The starting design is an antibody Fv modelled against an Mrr-like N-terminal domain-containing restriction system protein from Actinomycetota.

Target sequence: MSRRDLVHILDALWTASGGRPNVGMSVSDLDIAIGRGRRDMRTPLNLQSLNEDGRAAPLPDGTWALTPAGIDWLKQDRELSDR

Starting design: VH: QVQLVQSGAEVKKPGSSVKVSCKASGGIFSDYQFNWVRQAPGQGLEWMGGIIIGEDRTNYAQKFQGRVTITADKSTSTAYMELSSLRSEDTAVYYCARHKIPDEPNDEDEEVWGQGTTVTVSS VL: QSVLTQPPSASGTPGQRVTISCSGSSSNIGNTDVNWYQQLPGTAPKLLIYDDNKRPSGVPDRFSGSKSGTSASLAISGLQSEDEADYYCAAIDLSLVAGVFGGGIKLTVL

Predicted starting complex, target first:
């Protein structure tokens, strides 16, 4: 699993939420946003990894959202990339 | 013509293992996900697990976790499913299905199924 | 006890429209795409609908799929005798992190 794929998911969640925690996105819409194919297990597995790292979490309605820790991590990643 | 050709029918004793092969023709093997689905006599389809070839990444249904192993051999373009500790309830037709991972959201999905492999578990 | 629920059977007469249902949850149909498979007697399943409502090349336009909330439907218009088959809905379940199927529905053409 590549770091670029995980960052791509976090970026898409950020775009959908305006950088706010607990604003969910369906996995169907997430796959469209990151250019993944349908019926592709990569995104569910990558979301599981992001959840284990505390950067994304499922909401009660089955959508996925950034956590505060995920937001902070992405801000740091973007700052390093701008250098 | 793209085909998935599976290994032949097998008769197995309880407690043994079976390994079913699924040879793919056509396309770049690393572009595919393979899924294994079984169907007991008179019953519905049951997803067992799959492998994302390019990532060498497997995923199993919880029911089969610990008994199923899915592998692939890139040199022969062949996917494998091995089921251990067989019991009579494992008597089924075992299918492989190949799913091309689309490059874009609007690409037509491509999915091909093998002919099925009958596994009979009896004493 | 399939994760996705389908009625066990349905029937219709040639020329009619039938609708086949599939019920799931927010962990699958509500947030992931639905596929439909046709299985003719003695054959492997064939992909009939993907991404909720799209048809692969070679599938007639009298087959259509739709989704509302956590439920999905397959409609068959202009029913023909060769449509007599088993029909399965399928999706990825996000809680199980696994593929899931409905129990299948046997369609009889009278």
């Amino acid at each position: 699993m590549s770091r670029r794929d995980l960052v791509h998911i976090l970026d898409a969640l950020w775009t959908a939420s305006g950088g706010r925690p607990n604003v969910g996105m369906s996995v169907s819409d997430l796959d469209i946003a990151i250019g993944r194919g349908r019926r592709d297990m990569r995104t569910p597995l990558n979301l599981q990894s992001l959840n284990e790292d505390g950067r994304a979490a499922p909401l009660p309605d089955g959508t996925w959202a950034l956590t505060p820790a995920g937001i902070d991590w992405l801000k740091q990643d973007r700052e390093l990339s701008d250098r | 013509q793209v085909q998935l050709v599976q290994s032949g029918a097998e008769v197995k004793k309880p407690g043994s293992s079976v390994k079913v092969s699924c040879k793919a023709s056509g396309g770049i093997f690393s572009d595919y996900q393979f899924n294994w689905v079984r169907q007991a006599p008179g019953q519905g389809l049951e997803w067992m697990g799959g492998i994302i070839i390019g990532e060498d990444r497997t995923n199993y249904a919880q029911k089969f976790q610990g008994r199923v192993t899915i592998t692939a051999d890139k040199s022969t373009s062949t996917a494998y499913m091995e089921l251990s500790s067989l019991r009579s309830e494992d008597t089924a037709v075992y299918y492989c299905a190949r799913h091309k991972i689309p490059d874009e959201p609007n690409d037509e999905d491509e999915e091909v199924w093998g002919q099925g492999t009958t596994v009979t578990v009896s004493s | 006890q399939s994760v996705l629920t389908q009625p066990p059977s349905a029937s219709g007469t040639p020329g009619q429209r039938v609708t086949i249902s599939c019920s799931g949850s927010s962990s699958n149909i509500g947030n992931t795409d639905v596929n439909w498979y046709q299985q003719l007697p003695g054959t492997a399943p064939k992909l009939l609908i993907y991404d909720d409502n799209k048809r692969p090349s070679g599938v007639p336009d009298r087959f259509s799929g739709s989704k509302s909330g956590t439920s999905a439907s397959l409609a068959i218009s202009g029913l023909q005798s060769e449509d007599e088959a088993d029909y399965y809905c399928a999706a990825i379940d996000l809680s199980l992190v696994a593929g899931v199927f409905g129990g299948g529905i046997k369609l009889t053409v009278l």

All structures and binding changes here are computed, not measured. Numbering runs sequentially along each chain rather than by an antibody scheme, and residues with no chain label belong to the target.

Heavy-chain I52, R57, N59 and I101 lie against a target helix bearing M41, R42 and L45. In the preceding loop, R39 forms salt bridges with heavy-chain D109 and E111, and R38 pairs with light-chain D51. Light-chain N31 hydrogen-bonds to the backbone of V27, S28 and D61, while CDR-L3 covers P44.

The first variant, heavy-chain H99G/light-chain N31Q, is predicted to impair binding severely. The original histidine, in CDR-H3, rests against R39 and hydrogen-bonds to it, and the asparagine, in CDR-L1, fits against S26 and G62. Glycine removes one side chain and glutamine lengthens the other, but the variant cannot be placed reliably on the target, so the cause is unresolved. Neither mutation is kept.

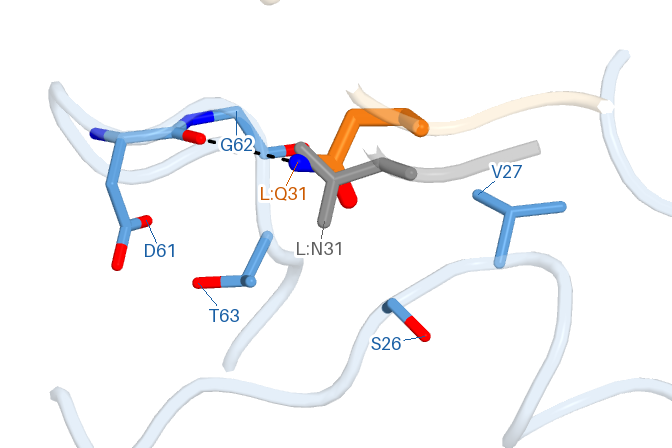
Light-chain N31Q beside S26, V27, D61 and G62, with the old side chain gray, the new one orange and target residues blue. Dashes in these pictures mark polar contacts in a single prediction; a bond that most other predictions lack is treated as absent in the text.

In simulations, the heavy-chain P105D/light-chain K54Q variant is predicted to bind about as favorably as the starting design. The CDR-H3 proline touches G35, and the CDR-L2 lysine holds a positive charge near R38. Neither replacement makes a lasting contact. Relief of repulsion may offset lost packing, or both may matter little. The starting design stays.

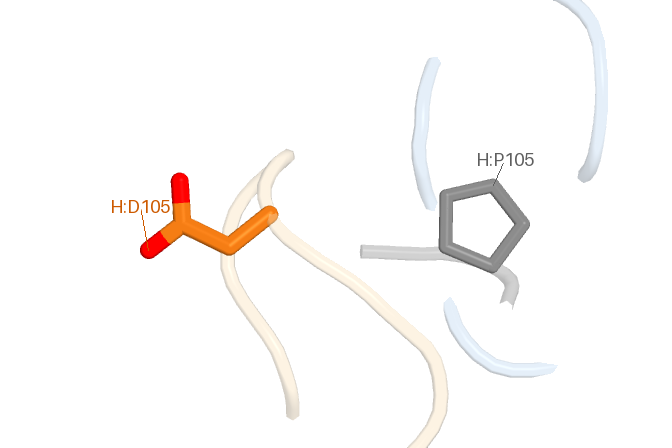
Heavy-chain P105D, with the old binder laid onto the new pose and no target residue near enough to draw.

Heavy-chain I101L registers as a predicted affinity gain. Isoleucine at this CDR-H3 position packs against R42, and leucine reaches D40 as well. Moving the branch one carbon farther from the backbone plausibly lets the same hydrophobic bulk fit the start of the helix better. The mutation is carried forward.

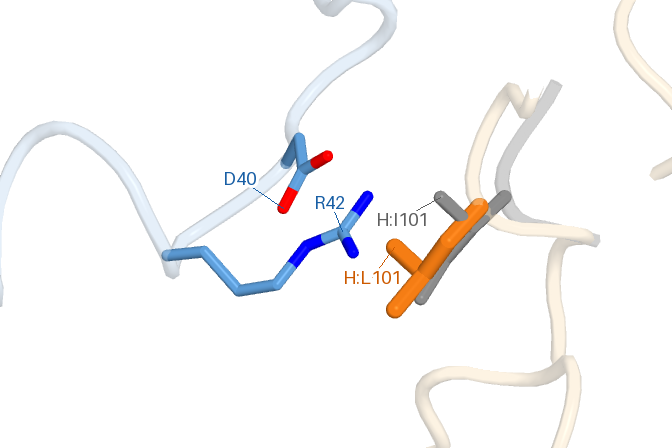
Heavy-chain I101L beside D40 and R42.

Heavy-chain E104N/D107E probably makes no difference to modelled binding. In CDR-H3, the glutamate at 104 only grazes G35 and R38, and asparagine still grazes G35. At 107, a backbone hydrogen bond to R38 disappears, and elsewhere light-chain K54 comes near that arginine. This stretch of the loop seems to contribute little, and the pair is dropped.

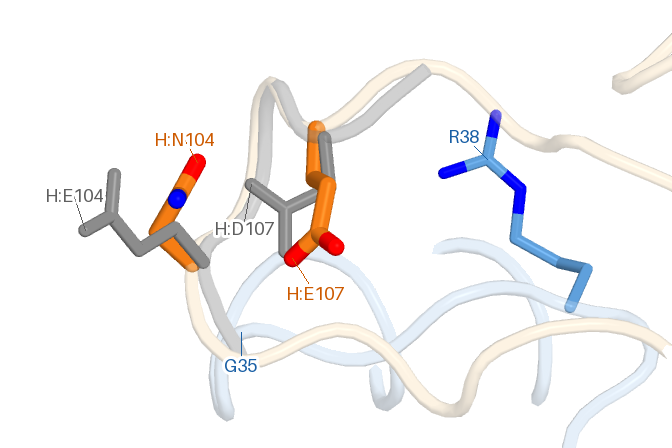
Heavy-chain E104N/D107E beside G35 and R38.

The heavy-chain R57M/N59R variant is predicted to bind more favorably than the best design so far. At CDR-H2 position 57, arginine hydrogen-bonds to N46 and the backbone of L45. Methionine gives up those bonds but stays against L45 and reaches M1. At 59, asparagine touches L45, whereas the new arginine lies against M41.

Elsewhere, light-chain Y37 gains a hydrogen bond to R39 and the backbone of light-chain T32 gains one to S28, while the salt bridges to R38 and R39 are lost. Long, flexible side chains may suit this patch of methionine and leucine, though neither mutation can be credited alone. Both are carried forward.

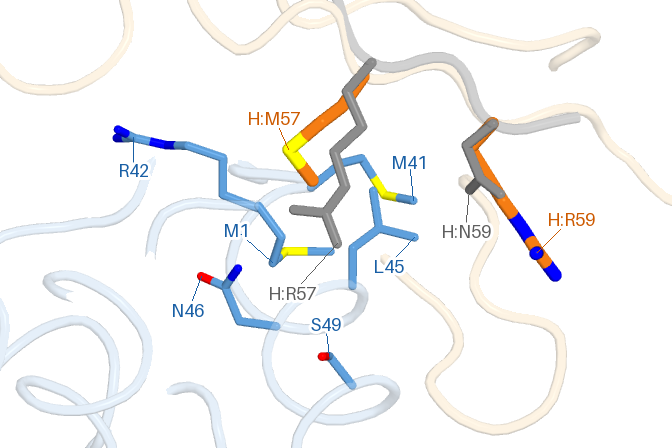
Heavy-chain R57M/N59R among M1, M41, R42, L45 and N46.

For heavy-chain L101W/light-chain I92W, the prediction is a large affinity loss. The leucine lies against D40 and R42, and the CDR-L3 isoleucine nestles among R39, M41 and P44. Tryptophan may be too bulky for either site or both, but no dependable model of the complex emerges to confirm this. Both mutations are discarded.

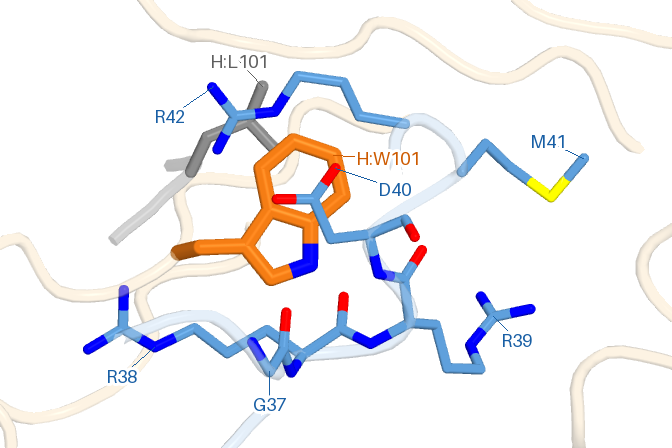
Heavy-chain L101W, laid onto the earlier design's pose, beside target residues G37 through R42.

Heavy-chain K100P/light-chain D33F is expected to improve binding. The CDR-H3 lysine scarcely reaches R38, whereas proline packs against it. The CDR-L1 aspartate hydrogen-bonds to S28 but sits close to the like charge of D31. Phenylalanine trades that bonding for packing across S28, I32 and G37.

Heavy-chain M57 also gains contact with R42, and heavy-chain H99 lets go of R38. Removing repulsion while covering a partly nonpolar surface is a plausible explanation, although proline could also help by stiffening its loop. The pair is carried forward.

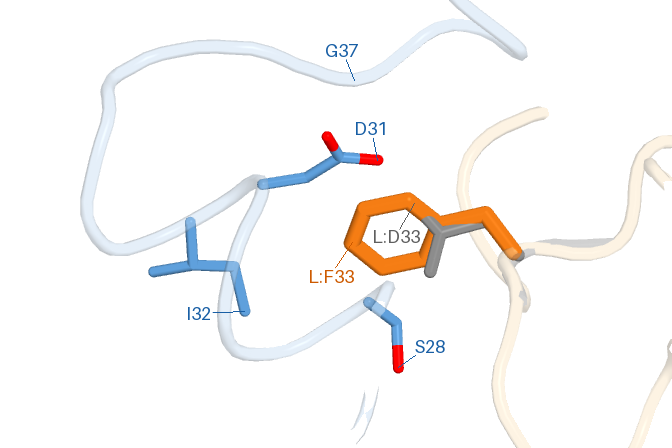
Light-chain D33F beside S28, D31, I32 and G37.

When modelled with the target, the heavy-chain Q33E variant binds about as well as the best design so far. Glutamine and glutamate at this CDR-H1 site both touch M41 and hydrogen-bond to its backbone. The new charge lies near D40, and heavy-chain D109 loses its backbone bond to R38, apparently at little cost. Glutamine stays.

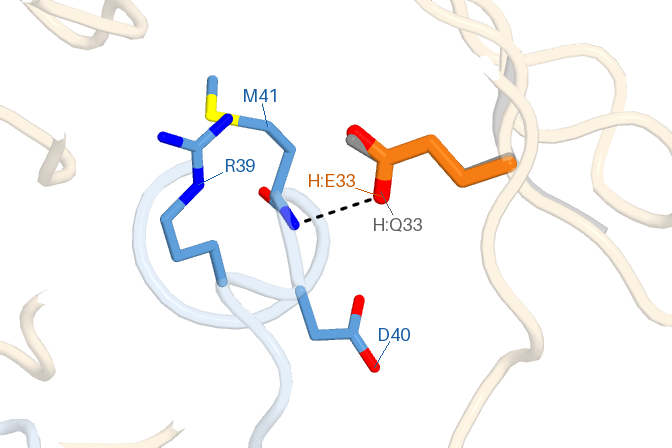
Heavy-chain Q33E beside R39, D40 and M41.

Light-chain N31K/F33V brings a steep drop in predicted affinity. The asparagine it replaces hydrogen-bonds to the backbone of D61 and G62, and the phenylalanine spans S28, I32 and G37. Lysine may be too long for the first site and valine too small for the second, but the variant's placement is too uncertain to show new contacts. Neither is retained.

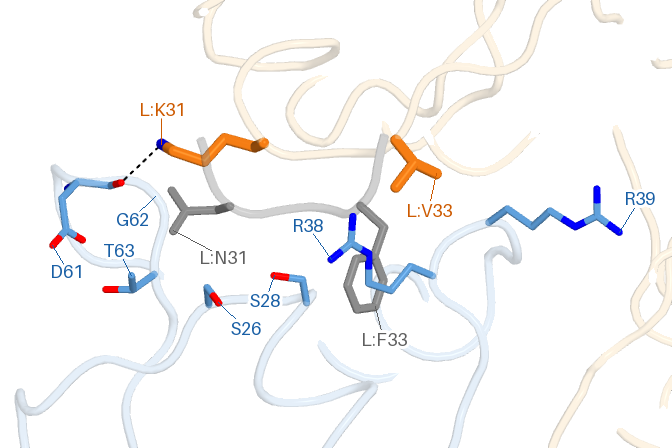
Light-chain N31K/F33V with S26, S28, R38, R39, D61 and G62.

Light-chain N31G probably impairs binding, according to the computation. Glycine preserves the backbone-to-backbone hydrogen bonds with V27 and S28, but loses the packing against S26 and G62 and the bonds to D61 and G62. Because this mutation comes alone, it suggests that the side chain adds something the backbone cannot supply. Asparagine stays.

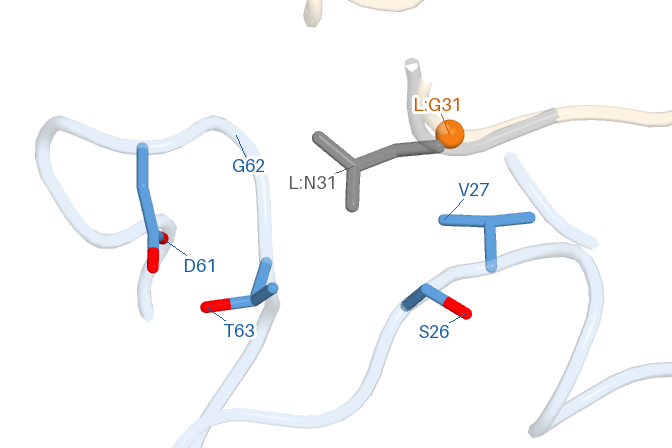
Light-chain N31G beside S26, V27, D61 and G62.

The light-chain N35F/L94N variant is predicted to bind less favorably than the best design so far. Phenylalanine at 35 keeps the original contact with R39 and adds R38. Asparagine at CDR-L3 position 94 touches V27, as leucine does, while heavy-chain R59 loses L45. A polar amide is likely a poorer partner for valine, though the new ring could also be responsible. The pair is set aside.

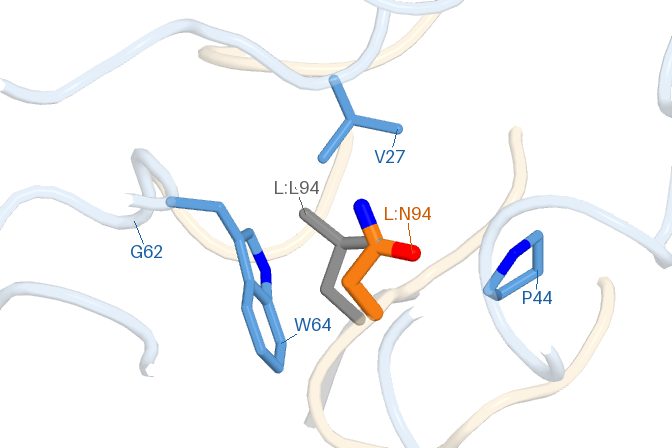
Light-chain L94N beside V27, P44, G62 and W64.

Light-chain N31T comes out roughly neutral for predicted affinity. Threonine keeps the backbone pairing with V27 and S28, and still touches and hydrogen-bonds to G62. It gives up S26 and D61 but adds a bond to the V27 backbone, while light-chain S26 picks up P60 and D61. A small polar side chain thus seems able to stand in for asparagine. The mutation is not adopted.

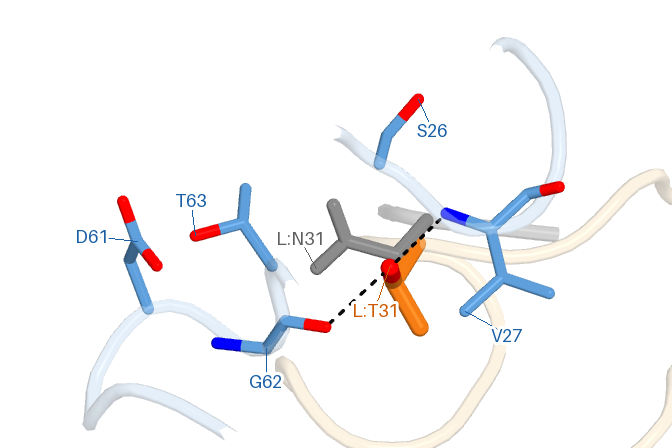
Light-chain N31T beside S26, V27, D61 and G62.

Heavy-chain Q33L/light-chain D51S is predicted to weaken binding. Leucine cannot make glutamine's hydrogen bond to the M41 backbone and only brushes that residue. In CDR-L2, aspartate touches G37 and bonds to the R38 backbone, whereas serine bonds to the G37 backbone. Heavy-chain I52 and R59 also lose M41, and heavy-chain M57 loses R42. A looser fit on the helix may explain the result, with either mutation the possible cause. Neither is kept.

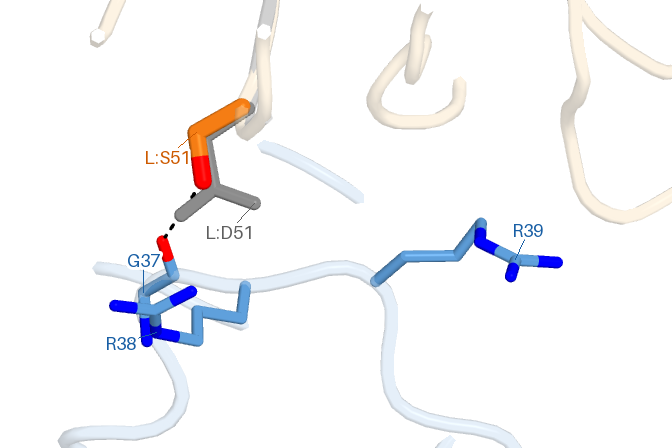
Light-chain D51S beside G37, R38 and R39.

The modelled heavy-chain P100Y variant binds about as favorably as the best design so far. Tyrosine only skims R38, where proline packs against it, but heavy-chain H99 now touches R38 and hydrogen-bonds to its backbone. The neighboring histidine may compensate, so proline does not appear essential. With no gain from the change, proline remains.

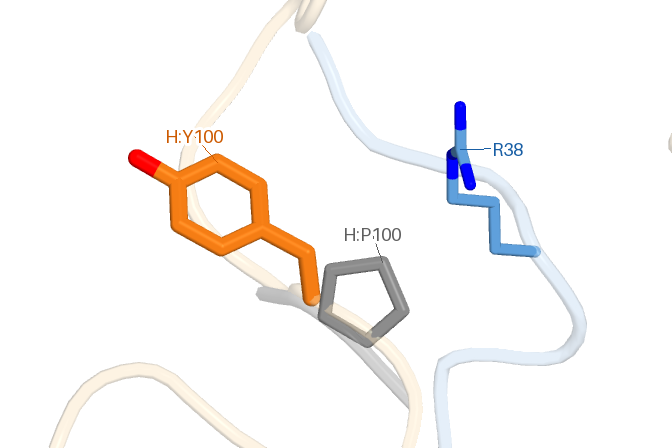
Heavy-chain P100Y beside R38.

For heavy-chain L101N/light-chain N31E, the computation points to a large affinity loss. Asparagine at 101 gives up leucine's packing against R42 and finds no steady partner. Glutamate at 31 keeps the backbone pairing and touches S26, G62 and T63, but no longer bonds to D61 or G62, perhaps because a carboxylate cannot donate hydrogen bonds. Heavy-chain M57 also loses R42, and heavy-chain R59 loses M41 and L45. The two mutations' effects cannot be separated, and both are discarded.

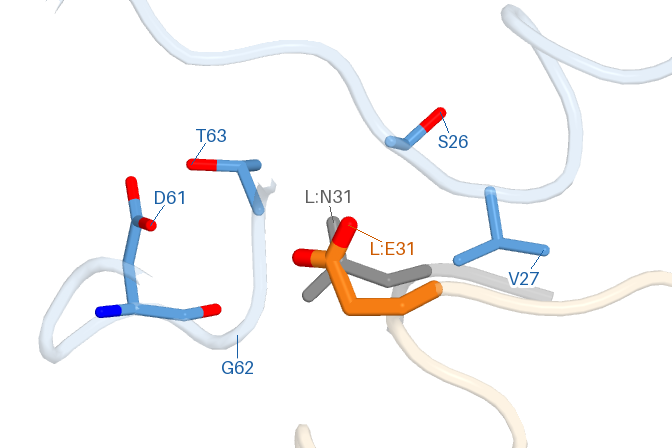
Light-chain N31E beside S26, V27, D61, G62 and T63.

The best design overall carries heavy-chain R57M/N59R/K100P/I101L and light-chain D33F. Its interface is modelled with confidence, and it is predicted to bind far better than the starting design.

Final design: VH: QVQLVQSGAEVKKPGSSVKVSCKASGGIFSDYQFNWVRQAPGQGLEWMGGIIIGEDMTRYAQKFQGRVTITADKSTSTAYMELSSLRSEDTAVYYCARHPLPDEPNDEDEEVWGQGTTVTVSS VL: QSVLTQPPSASGTPGQRVTISCSGSSSNIGNTFVNWYQQLPGTAPKLLIYDDNKRPSGVPDRFSGSKSGTSASLAISGLQSEDEADYYCAAIDLSLVAGVFGGGIKLTVL

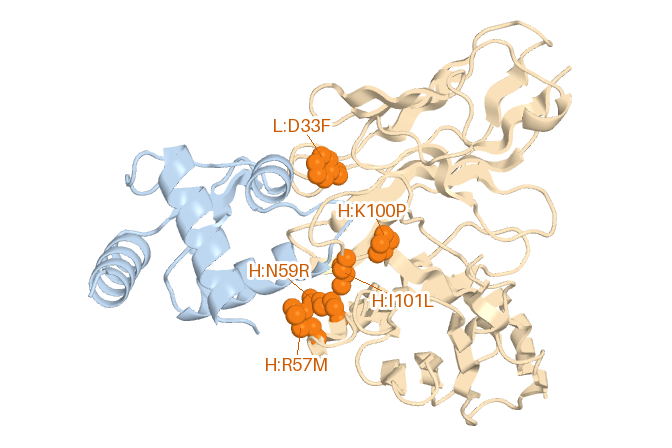
The whole final complex, with the target pale blue, the binder pale orange and side chains that differ from the start as orange spheres.

Against this target, the predictions favor close packing along the helix from M41 to L45. Leucine suits heavy-chain 101, the only gain traced to a single mutation, and methionine with arginine suits heavy-chain 57 and 59. Glutamine or glutamate at heavy-chain 33 maintains the bond to the M41 backbone. Around V27 and S28, the favored light chain has a small hydrogen-bonding residue, asparagine or threonine, at 31. On the evidence of paired mutations, it also has phenylalanine at 33 and leucine at 94, with isoleucine at 92 reaching the helix. R38 and R39 are held through packing and hydrogen bonds, including those from light-chain Y37, Y50 and D51, and the original salt bridges appear dispensable.

The predictions argue most directly against glycine at light-chain 31. Less directly, because the mutations come in pairs, they discourage long side chains there, tryptophan or asparagine at heavy-chain 101, tryptophan at light-chain 92, valine at light-chain 33, and swaps between polar and nonpolar side chains at heavy-chain 33 and light-chain 35 and 94.